The binder covers a largely helical surface near the N-terminus of its target, an HTH cro/C1-type domain-containing protein. Aromatic and aliphatic side chains lie exposed there, with charged residues among them. The binder is a nanobody, numbered sequentially along its chain, as is the target. All structures here are computed, and each change in binding is a prediction from the modelled interface, not a measurement.

Target sequence: MSSQVRWSDLRDEYVEQAGGEAAFRSEKEQVLAELIGSRLAEIRRQRGLTQQQVADRMGVTKGRISQIERGKISGQDVVARFAVALGGQLHQAIYFDDGNIAAIA

Starting nanobody: QVQLVESGGGLVQAGGSLRLSCAASRRLSYIPIVAWFRQAPGKEREFVAKIIPRSGSTTYGDSVKGRFTISRDNAEYLVYLQMDSLKPEDTAVYYCAALTLVLRGGSLEEYVYWGQGTQVTVSS

Predicted starting complex, target first:
């Protein structure tokens, strides 16, 4: 173990322990899915909907909704379908550093 | 802005114990690694301990192995450092650091945060 460590070494040490850049990238993809699932659950609760109500609207089981909300998101349209079940629409937007937001669709 | 703040430092007799804590100024959503470093006067910063919160895996610098324990309880603090069997050679400023992932603009960005440090002084 080196007695000299800079802040950049923290990232490098983690990436090495994770199994390299590809393994870290895969971990980041899973983290993103978990964050998306958690936000879907938060929005569902804010709109006063149960998992069963969303499940009914999506034509899936309540258990499947629970999986999606925990980050088990497979298929490119799952988030869009969830958004419709919440009474909304999924849109893509560009966020700029100056605070401007531009919708794509 | 996120700031890390260390606490629990102080003066202690050789052979004694201290527990350091590290807090973030606001909640962090995902933290691949949290670590402690230290810097003694006239020396370069030295790795002390790290924890991988997702797995619970811990790693220690050779000079502290067996005496220090890093831990995390998912409560008020990011991480703790329990320091037992303290020696005068452990005298240093102790820094907390974290690698985090933050969702921005549809992608995860990596950020590294450092605390301002807390003084630990071990008298002989």
């Amino acid at each position: 173990m080196s007695s000299q460590v800079r802040w950049s070494d923290l990232r490098d040490e983690y990436v090495e322990q994770a199994g390299g850049e590809a393994a870290f990238r895969s971990e980041k993809e899973q983290v993103l899915a978990e964050l998306i699932g958690s936000r879907l659950a938060e929005i569902r609760r804010q709109r006063g909907l149960t998992q069963q109500q969303v499940a009914d609207r999506m034509g899936v089981t309540k258990g499947r909704i629970s999986q999606i909300e925990r980050g088990k998101i497979s298929g490119q349209d799952v988030v869009a379908r969830f958004a419709v079940a919440l009474g909304g629409q999924l849109h893509q937007a560009i966020y700029f550093d100056d605070g401007n937001i531009a919708a794509i669709a | 802005q996120v700031q890390l703040v260390e606490s629990g430092g102080g003066l202690v007799q050789a052979g004694g114990s201290l527990r350091l804590s590290c807090a973030a100024s606001r909640r962090l959503s995902y933290i691949p690694i949290v670590a402690w470093f230290r810097q003694a006067p006239g020396k370069e910063r030295e790795f002390v301990a790290k924890i991988i919160p997702r797995s619970g895996s811990t790693t220690y610098g050779d000079s502290v192995k067996g005496r220090f324990t890093i831990s995390r309880d998912n409560a008020e603090y990011l991480v703790y450092l329990q320091m037992d069997s303290l020696k005068p050679e452990d005298t240093a400023v102790y820094y907390c650091a974290a690698l985090t992932l933050v969702l921005r603009g549809g992608s995860l960005e990596e950020y590294v945060y450092w605390g301002q440090g807390t003084q630990v002084t071990v008298s002989s």

At the start, the binder's CDR1 and CDR2 loops lie against target L10, E13 and Y14, with CDR1 also reaching E27 and V31. CDR3 covers the target's K28, V31 and L32 and, with the framework, W7. Each design makes two swaps in the parent, the best binder so far.

## Design 1: positions 33 and 59

Swapping I to A at position 33 and T to F at position 59 loosens predicted binding. In the parent, I33 of CDR1 packs against target L10 and Y14, while T59 of CDR2 has no steady partner. The variant yields no reliable pose. Alanine may be too short to fill the space, although the new phenylalanine could share the blame.

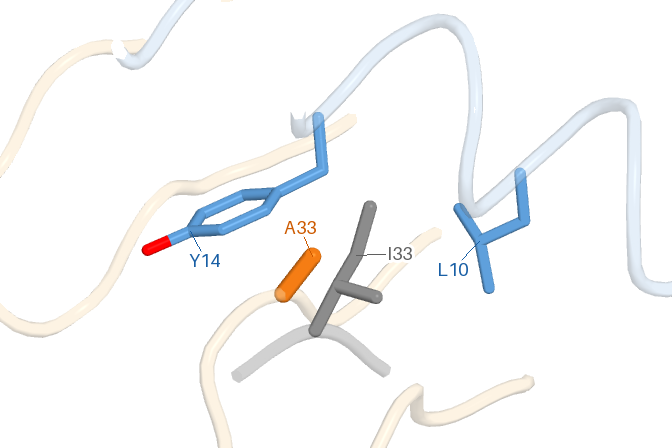
I to A at position 33 beside target L10 and Y14, with the old side chain gray, the new one orange and target residues blue. The close-ups each come from a single predicted structure, whose polar contacts are dashed; a bond that most other predictions lack is treated as absent in the text.

## Design 2: positions 33 and 98

With I to R at position 33 and A to S at position 98, predicted binding is sharply down. A98 in CDR3 has no lasting contact to lose, but arginine brings a charge to the site facing target L10 and Y14. Burying that charge is a plausible cost, which cannot be checked because the complex is not modelled with confidence.

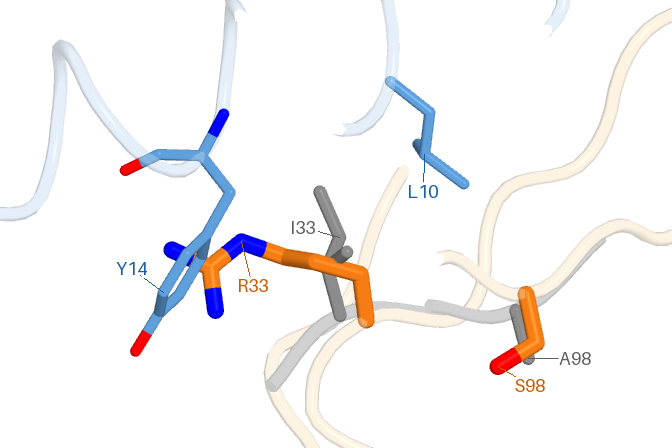
I to R at 33 and A to S at 98, overlaid on the parent's pose, with target L10 and Y14.

## Design 3: positions 33 and 101

On this prediction, I to M at position 33 and L to I at position 101 leave binding about the same. Methionine keeps target L10 and trades Y14 for W7. In CDR3, I101 keeps target K28 but loses V31, while binder residues 59, 60 and 62 pick up target M1. A flexible hydrophobic side chain seems acceptable at 33, but the parent stays.

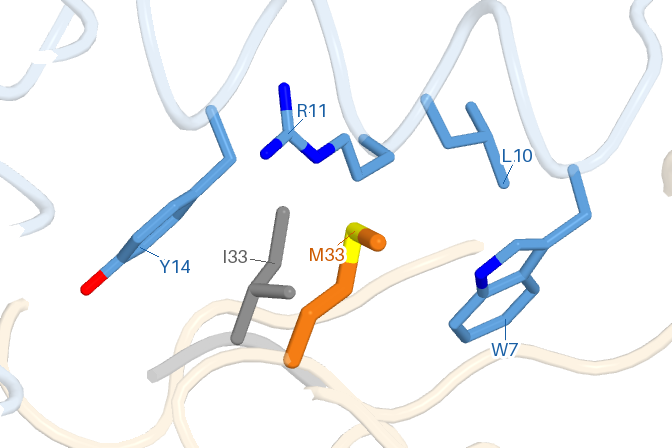
I to M at position 33, with target W7, L10, R11 and Y14.

## Design 4: positions 28 and 32

Incorporating L to D at position 28 and P to L at position 32 is expected to boost affinity. Both lie in CDR1. Proline touches only target Y14, whereas leucine reaches F24 as well, plausibly covering more aromatic surface. D28 merely grazes target L35, where the old leucine had no steady contact. Binder F47 gains a backbone hydrogen bond to target S3, and Y30 loses its bond to target E27. Both swaps enter the new parent.

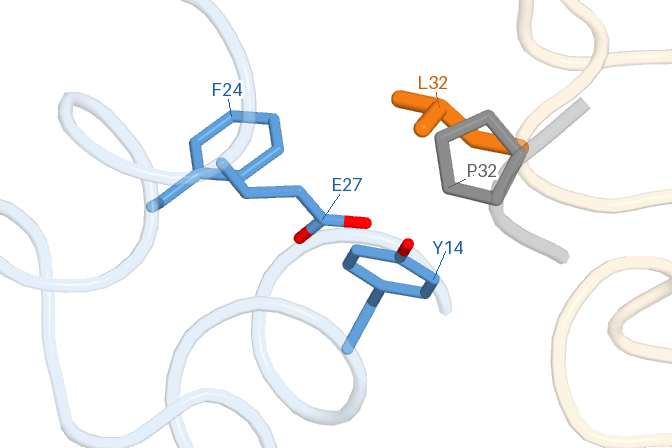
P to L at position 32, with target Y14, F24 and E27.

## Design 5: positions 29 and 58

The pairing of S to G at position 29 and T to I at position 58 has no appreciable predicted effect. Glycine gives up a glancing contact between CDR1 and target L35, and neither residue at 58 in CDR2 holds on to the target. These side chains appear peripheral, and the parent is kept.

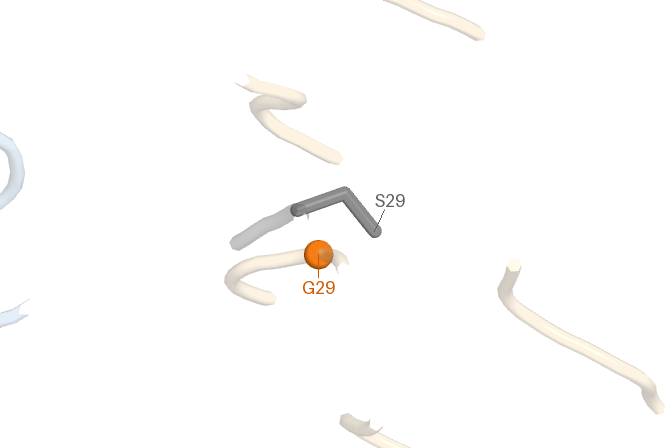
S to G at position 29, with no target residue near enough to draw.

## Design 6: positions 33 and 99

The variant with I to Q at position 33 and L to K at position 99 is predicted to be a badly impaired binder. In this parent, I33 contacts target W7, L10 and Y14, and L99 of CDR3 lies against W7 and R11. No dependable pose emerges. Both swaps probably put polar groups where hydrocarbon fits, and lysine may also be repelled by R11.

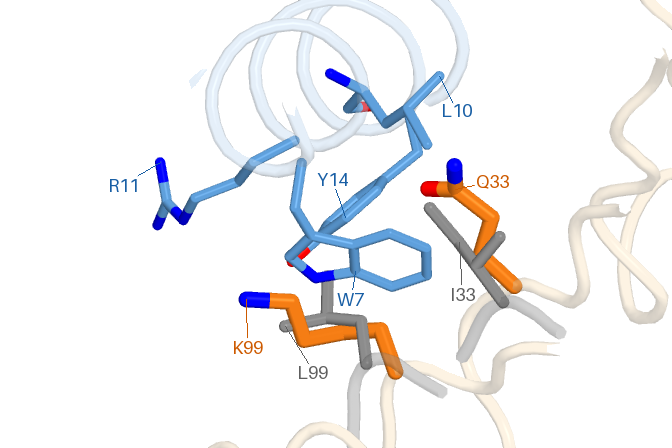
I to Q at 33 and L to K at 99, with target W7, L10, R11 and Y14.

## Design 7: positions 99 and 106

Engineered into the parent, L to S at position 99 and G to N at position 106 greatly loosen predicted binding. Serine is too small to reproduce leucine's packing on target W7 and R11. G106, further along CDR3, only brushes target L32, though its flexibility may matter to the loop. Without a trustworthy pose, either explanation remains open.

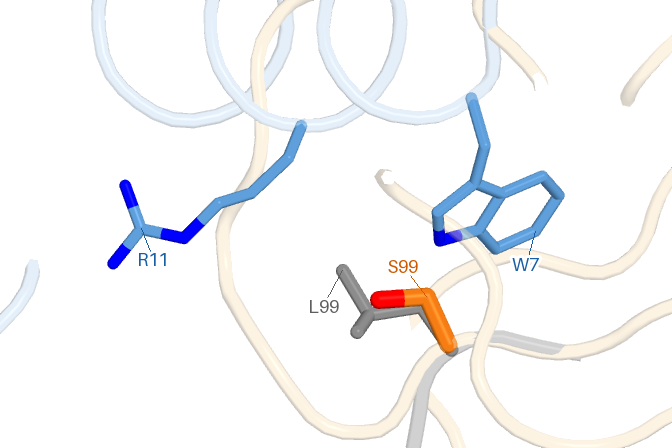
L to S at position 99, overlaid on the parent's pose, with target W7 and R11.

## Design 8: positions 30 and 98

For Y to Q at position 30 and A to P at position 98, computed binding falls steeply. Glutamine removes the CDR1 ring that rests on target V31. A98 has only a faint contact with target W7, but proline restricts the backbone and could distort the base of CDR3. Again the pose is too uncertain to read.

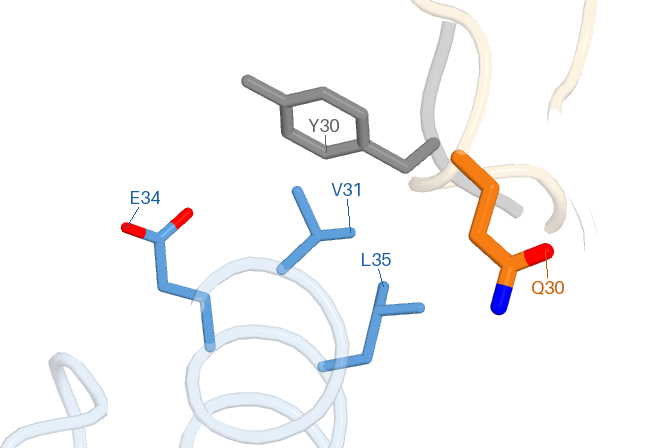
Y to Q at position 30, overlaid on the parent's pose, with target V31, E34 and L35.

## Design 9: positions 54 and 110

On this prediction, R to H at position 54 and E to W at position 110 make binding much weaker. R54 in CDR2 forms a salt bridge with target E34. E110 in CDR3 forms salt bridges with target R11 and K28 and packs against F24. The variant adopts a different pose, with H54 against target E34 and L35, and W110 against K28 alone. The lost charge pairing is a likely cause.

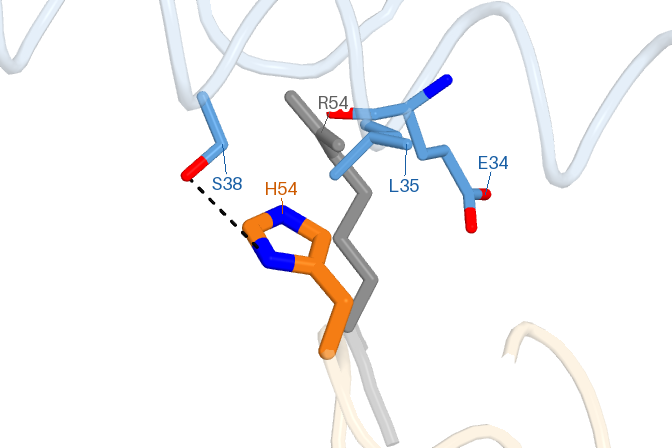
R to H at position 54, with the parent overlaid on the new pose and target E34, L35 and S38.

## Design 10: positions 55 and 105

Introducing S to F at position 55 and G to L at position 105 should raise affinity, according to the model. S55 in CDR2 has no steady contact, but phenylalanine lies across target Y14, Q17 and A18. In CDR3, leucine packs against target Y95, which glycine hardly reaches. Binder S57 also gains a hydrogen bond to Q17. The added packing at both edges seems to outweigh D28 coming near the like-charged target E42. This design becomes the parent.

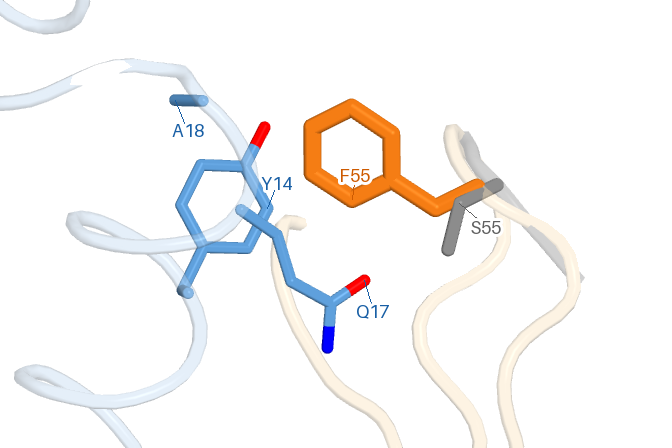
S to F at position 55, with the parent overlaid on the new pose and target Y14, Q17 and A18.

## Design 11: positions 50 and 100

The combination of K to V at position 50 and T to A at position 100 is predicted to be favorable. K50 in CDR2 packs on target L10 and forms a salt bridge with E13, and valine keeps only L10. Neither residue at 100 in CDR3 contacts the target steadily. Binder F47 gains packing on target M1 and S3, while binder R27 nears the like-charged target R39. Perhaps removing a charge beside L10 is worth more than the salt bridge. Both swaps are carried forward.

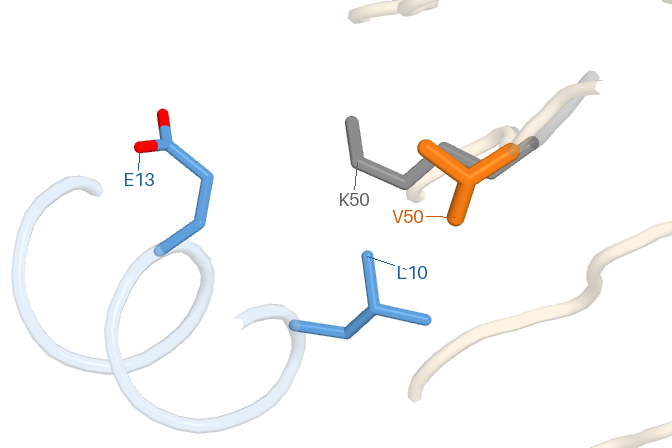
K to V at position 50, with target L10 and E13.

## Design 12: positions 29 and 103

With S to A at position 29 and L to F at position 103, the model gives a much poorer binder. L103 in CDR3 fits against target L35 and I36, whereas phenylalanine contacts L35 and R39. The pose shifts, and binder R27 loses its salt bridge to target E42. Alanine drops only a marginal contact with L35, as glycine did in design 5, so the bulky ring is the likelier cause.

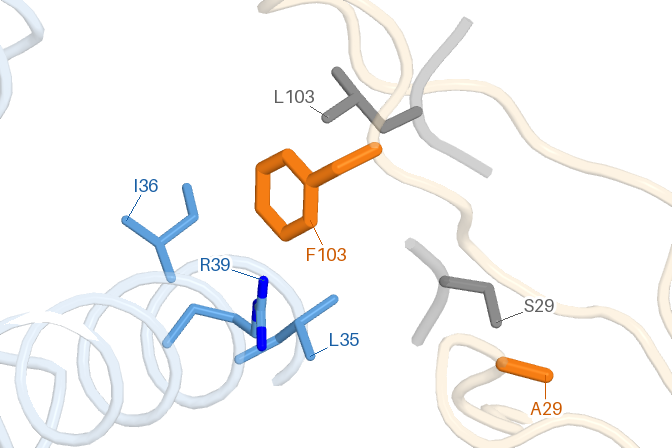
L to F at 103 and S to A at 29, with the parent overlaid on the new pose and target L35, I36 and R39.

## Design 13: positions 33 and 105

Swapping I to T at position 33 and L to F at position 105 weakens modelled binding. Threonine retains target Y14 but loses W7 and L10, and some contacts with the target's N-terminus also disappear. F105 still packs against target Y95. The smaller, more polar side chain at 33 is therefore the stronger suspect.

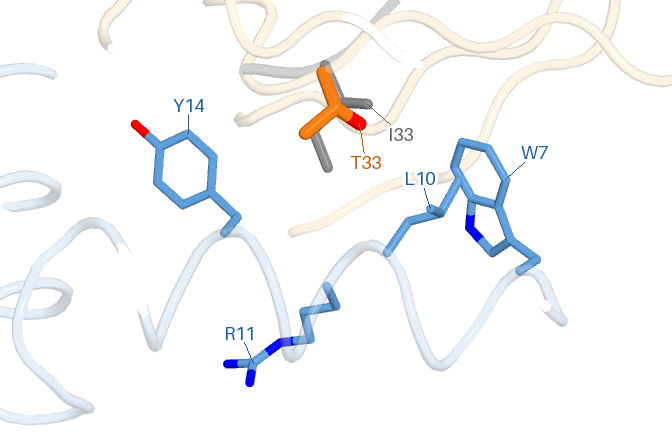
I to T at position 33, with target W7, L10, R11 and Y14.

## Design 14: positions 28 and 105

With D to L at position 28 and L to G at position 105, predicted binding is down. Both swaps restore starting residues. Leucine loses aspartate's light contacts with target L35 and R39, and glycine scarcely reaches target Y95. The salt bridge from binder R27 to target E42 goes too, as does L103's contact with target I36. At least one of the two positions evidently contributes.

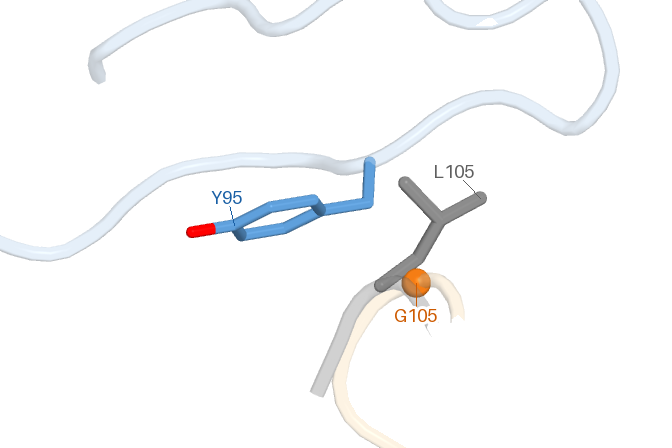
L to G at position 105, with the parent overlaid on the new pose and target Y95.

## Design 15: positions 32 and 59

On this prediction, L to M at position 32 and T to K at position 59 make little difference. Methionine covers target Y14 and F24 as leucine does. Lysine keeps threonine's contact with target M1 and adds a salt bridge to E13, while binder A35 loses target W7 and E110 loses F24. The extra charge pair brings no evident net gain, so the parent stands.

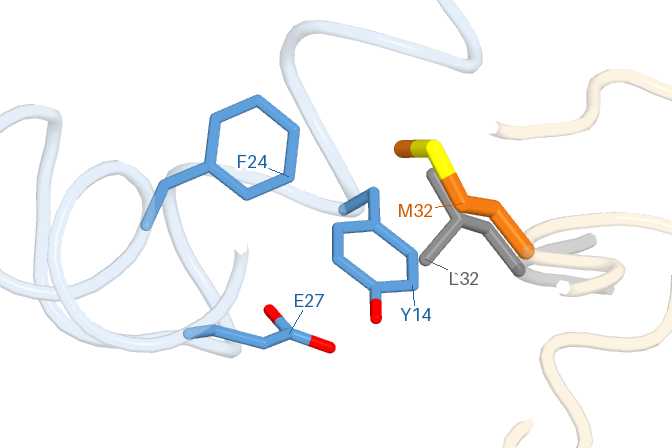
L to M at position 32, with target Y14, F24 and E27.

## Design 16: positions 32 and 105

Incorporating L to K at position 32 and L to V at position 105 is expected to reduce affinity greatly. Lysine keeps target Y14 but loses F24. Valine still reaches target Y95, although binder L103 loses target I36. Since methionine is tolerated at 32, the charge beside the two rings is a reasonable explanation, though the shorter valine may contribute.

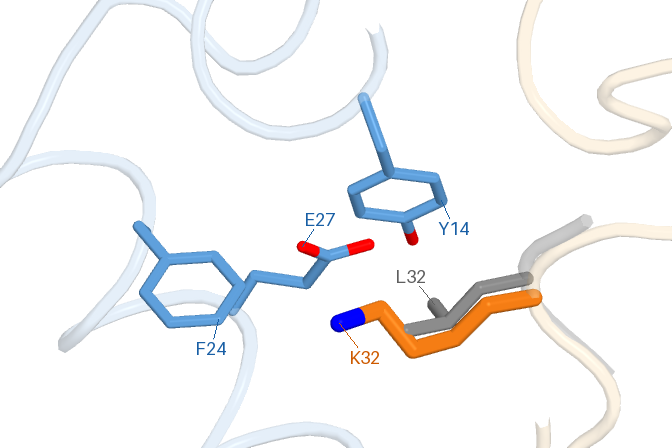
L to K at position 32, with target Y14, F24 and E27.

## Design 17: positions 57 and 105

Together, S to G at position 57 and L to Y at position 105 are predicted to be roughly neutral. Glycine removes CDR2's hydrogen bond to target Q17, and tyrosine takes over leucine's packing on target Y95. Unless the effects cancel, that bond is dispensable and position 105 has room for a ring. The parent is retained.

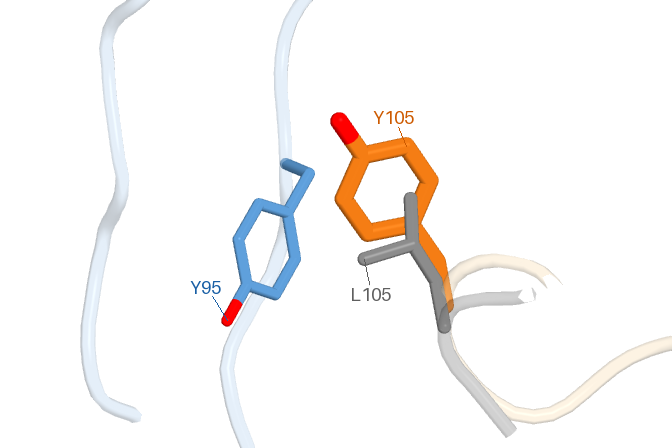
L to Y at position 105, with target Y95.

## The resulting binder

Design 11 is the best overall. It carries binder D28, L32, V50, F55, A100 and L105, has a confidently modelled interface, and is predicted to bind far better than the starting nanobody.

Final sequence: QVQLVESGGGLVQAGGSLRLSCAASRRDSYILIVAWFRQAPGKEREFVAVIIPRFGSTTYGDSVKGRFTISRDNAEYLVYLQMDSLKPEDTAVYYCAALALVLRLGSLEEYVYWGQGTQVTVSS

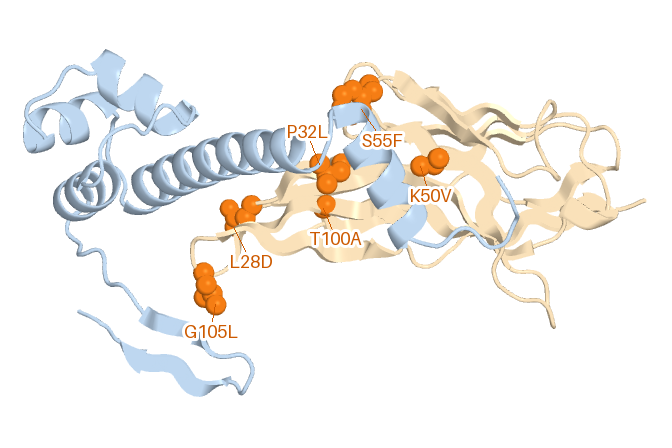
The final complex, with the target pale blue, the binder pale orange and side chains that differ from the start as orange spheres.

## What the target wants

Because the swaps come in pairs, preferences at single positions are inferences. The predictions favor a hydrophobic center: isoleucine or methionine at binder position 33 by target W7 and L10, leucine or methionine at 32 against target Y14 and F24, leucine at 99 on target W7 and R11, and valine at 50 on target L10.

Around that center, they favor binder F55 over target Y14, Q17 and A18, Y30 on target V31, L103 against target L35 and I36, and leucine or tyrosine at 105 on target Y95. Charge appears most useful where it has a partner, as with binder E110 between target R11 and K28, or R54 beside a target glutamate.

The predictions argue against small or polar residues at binder positions 33 and 99, positive charge at 32, 33 or 99, phenylalanine at 103, and giving up the charges at 54 and 110 together.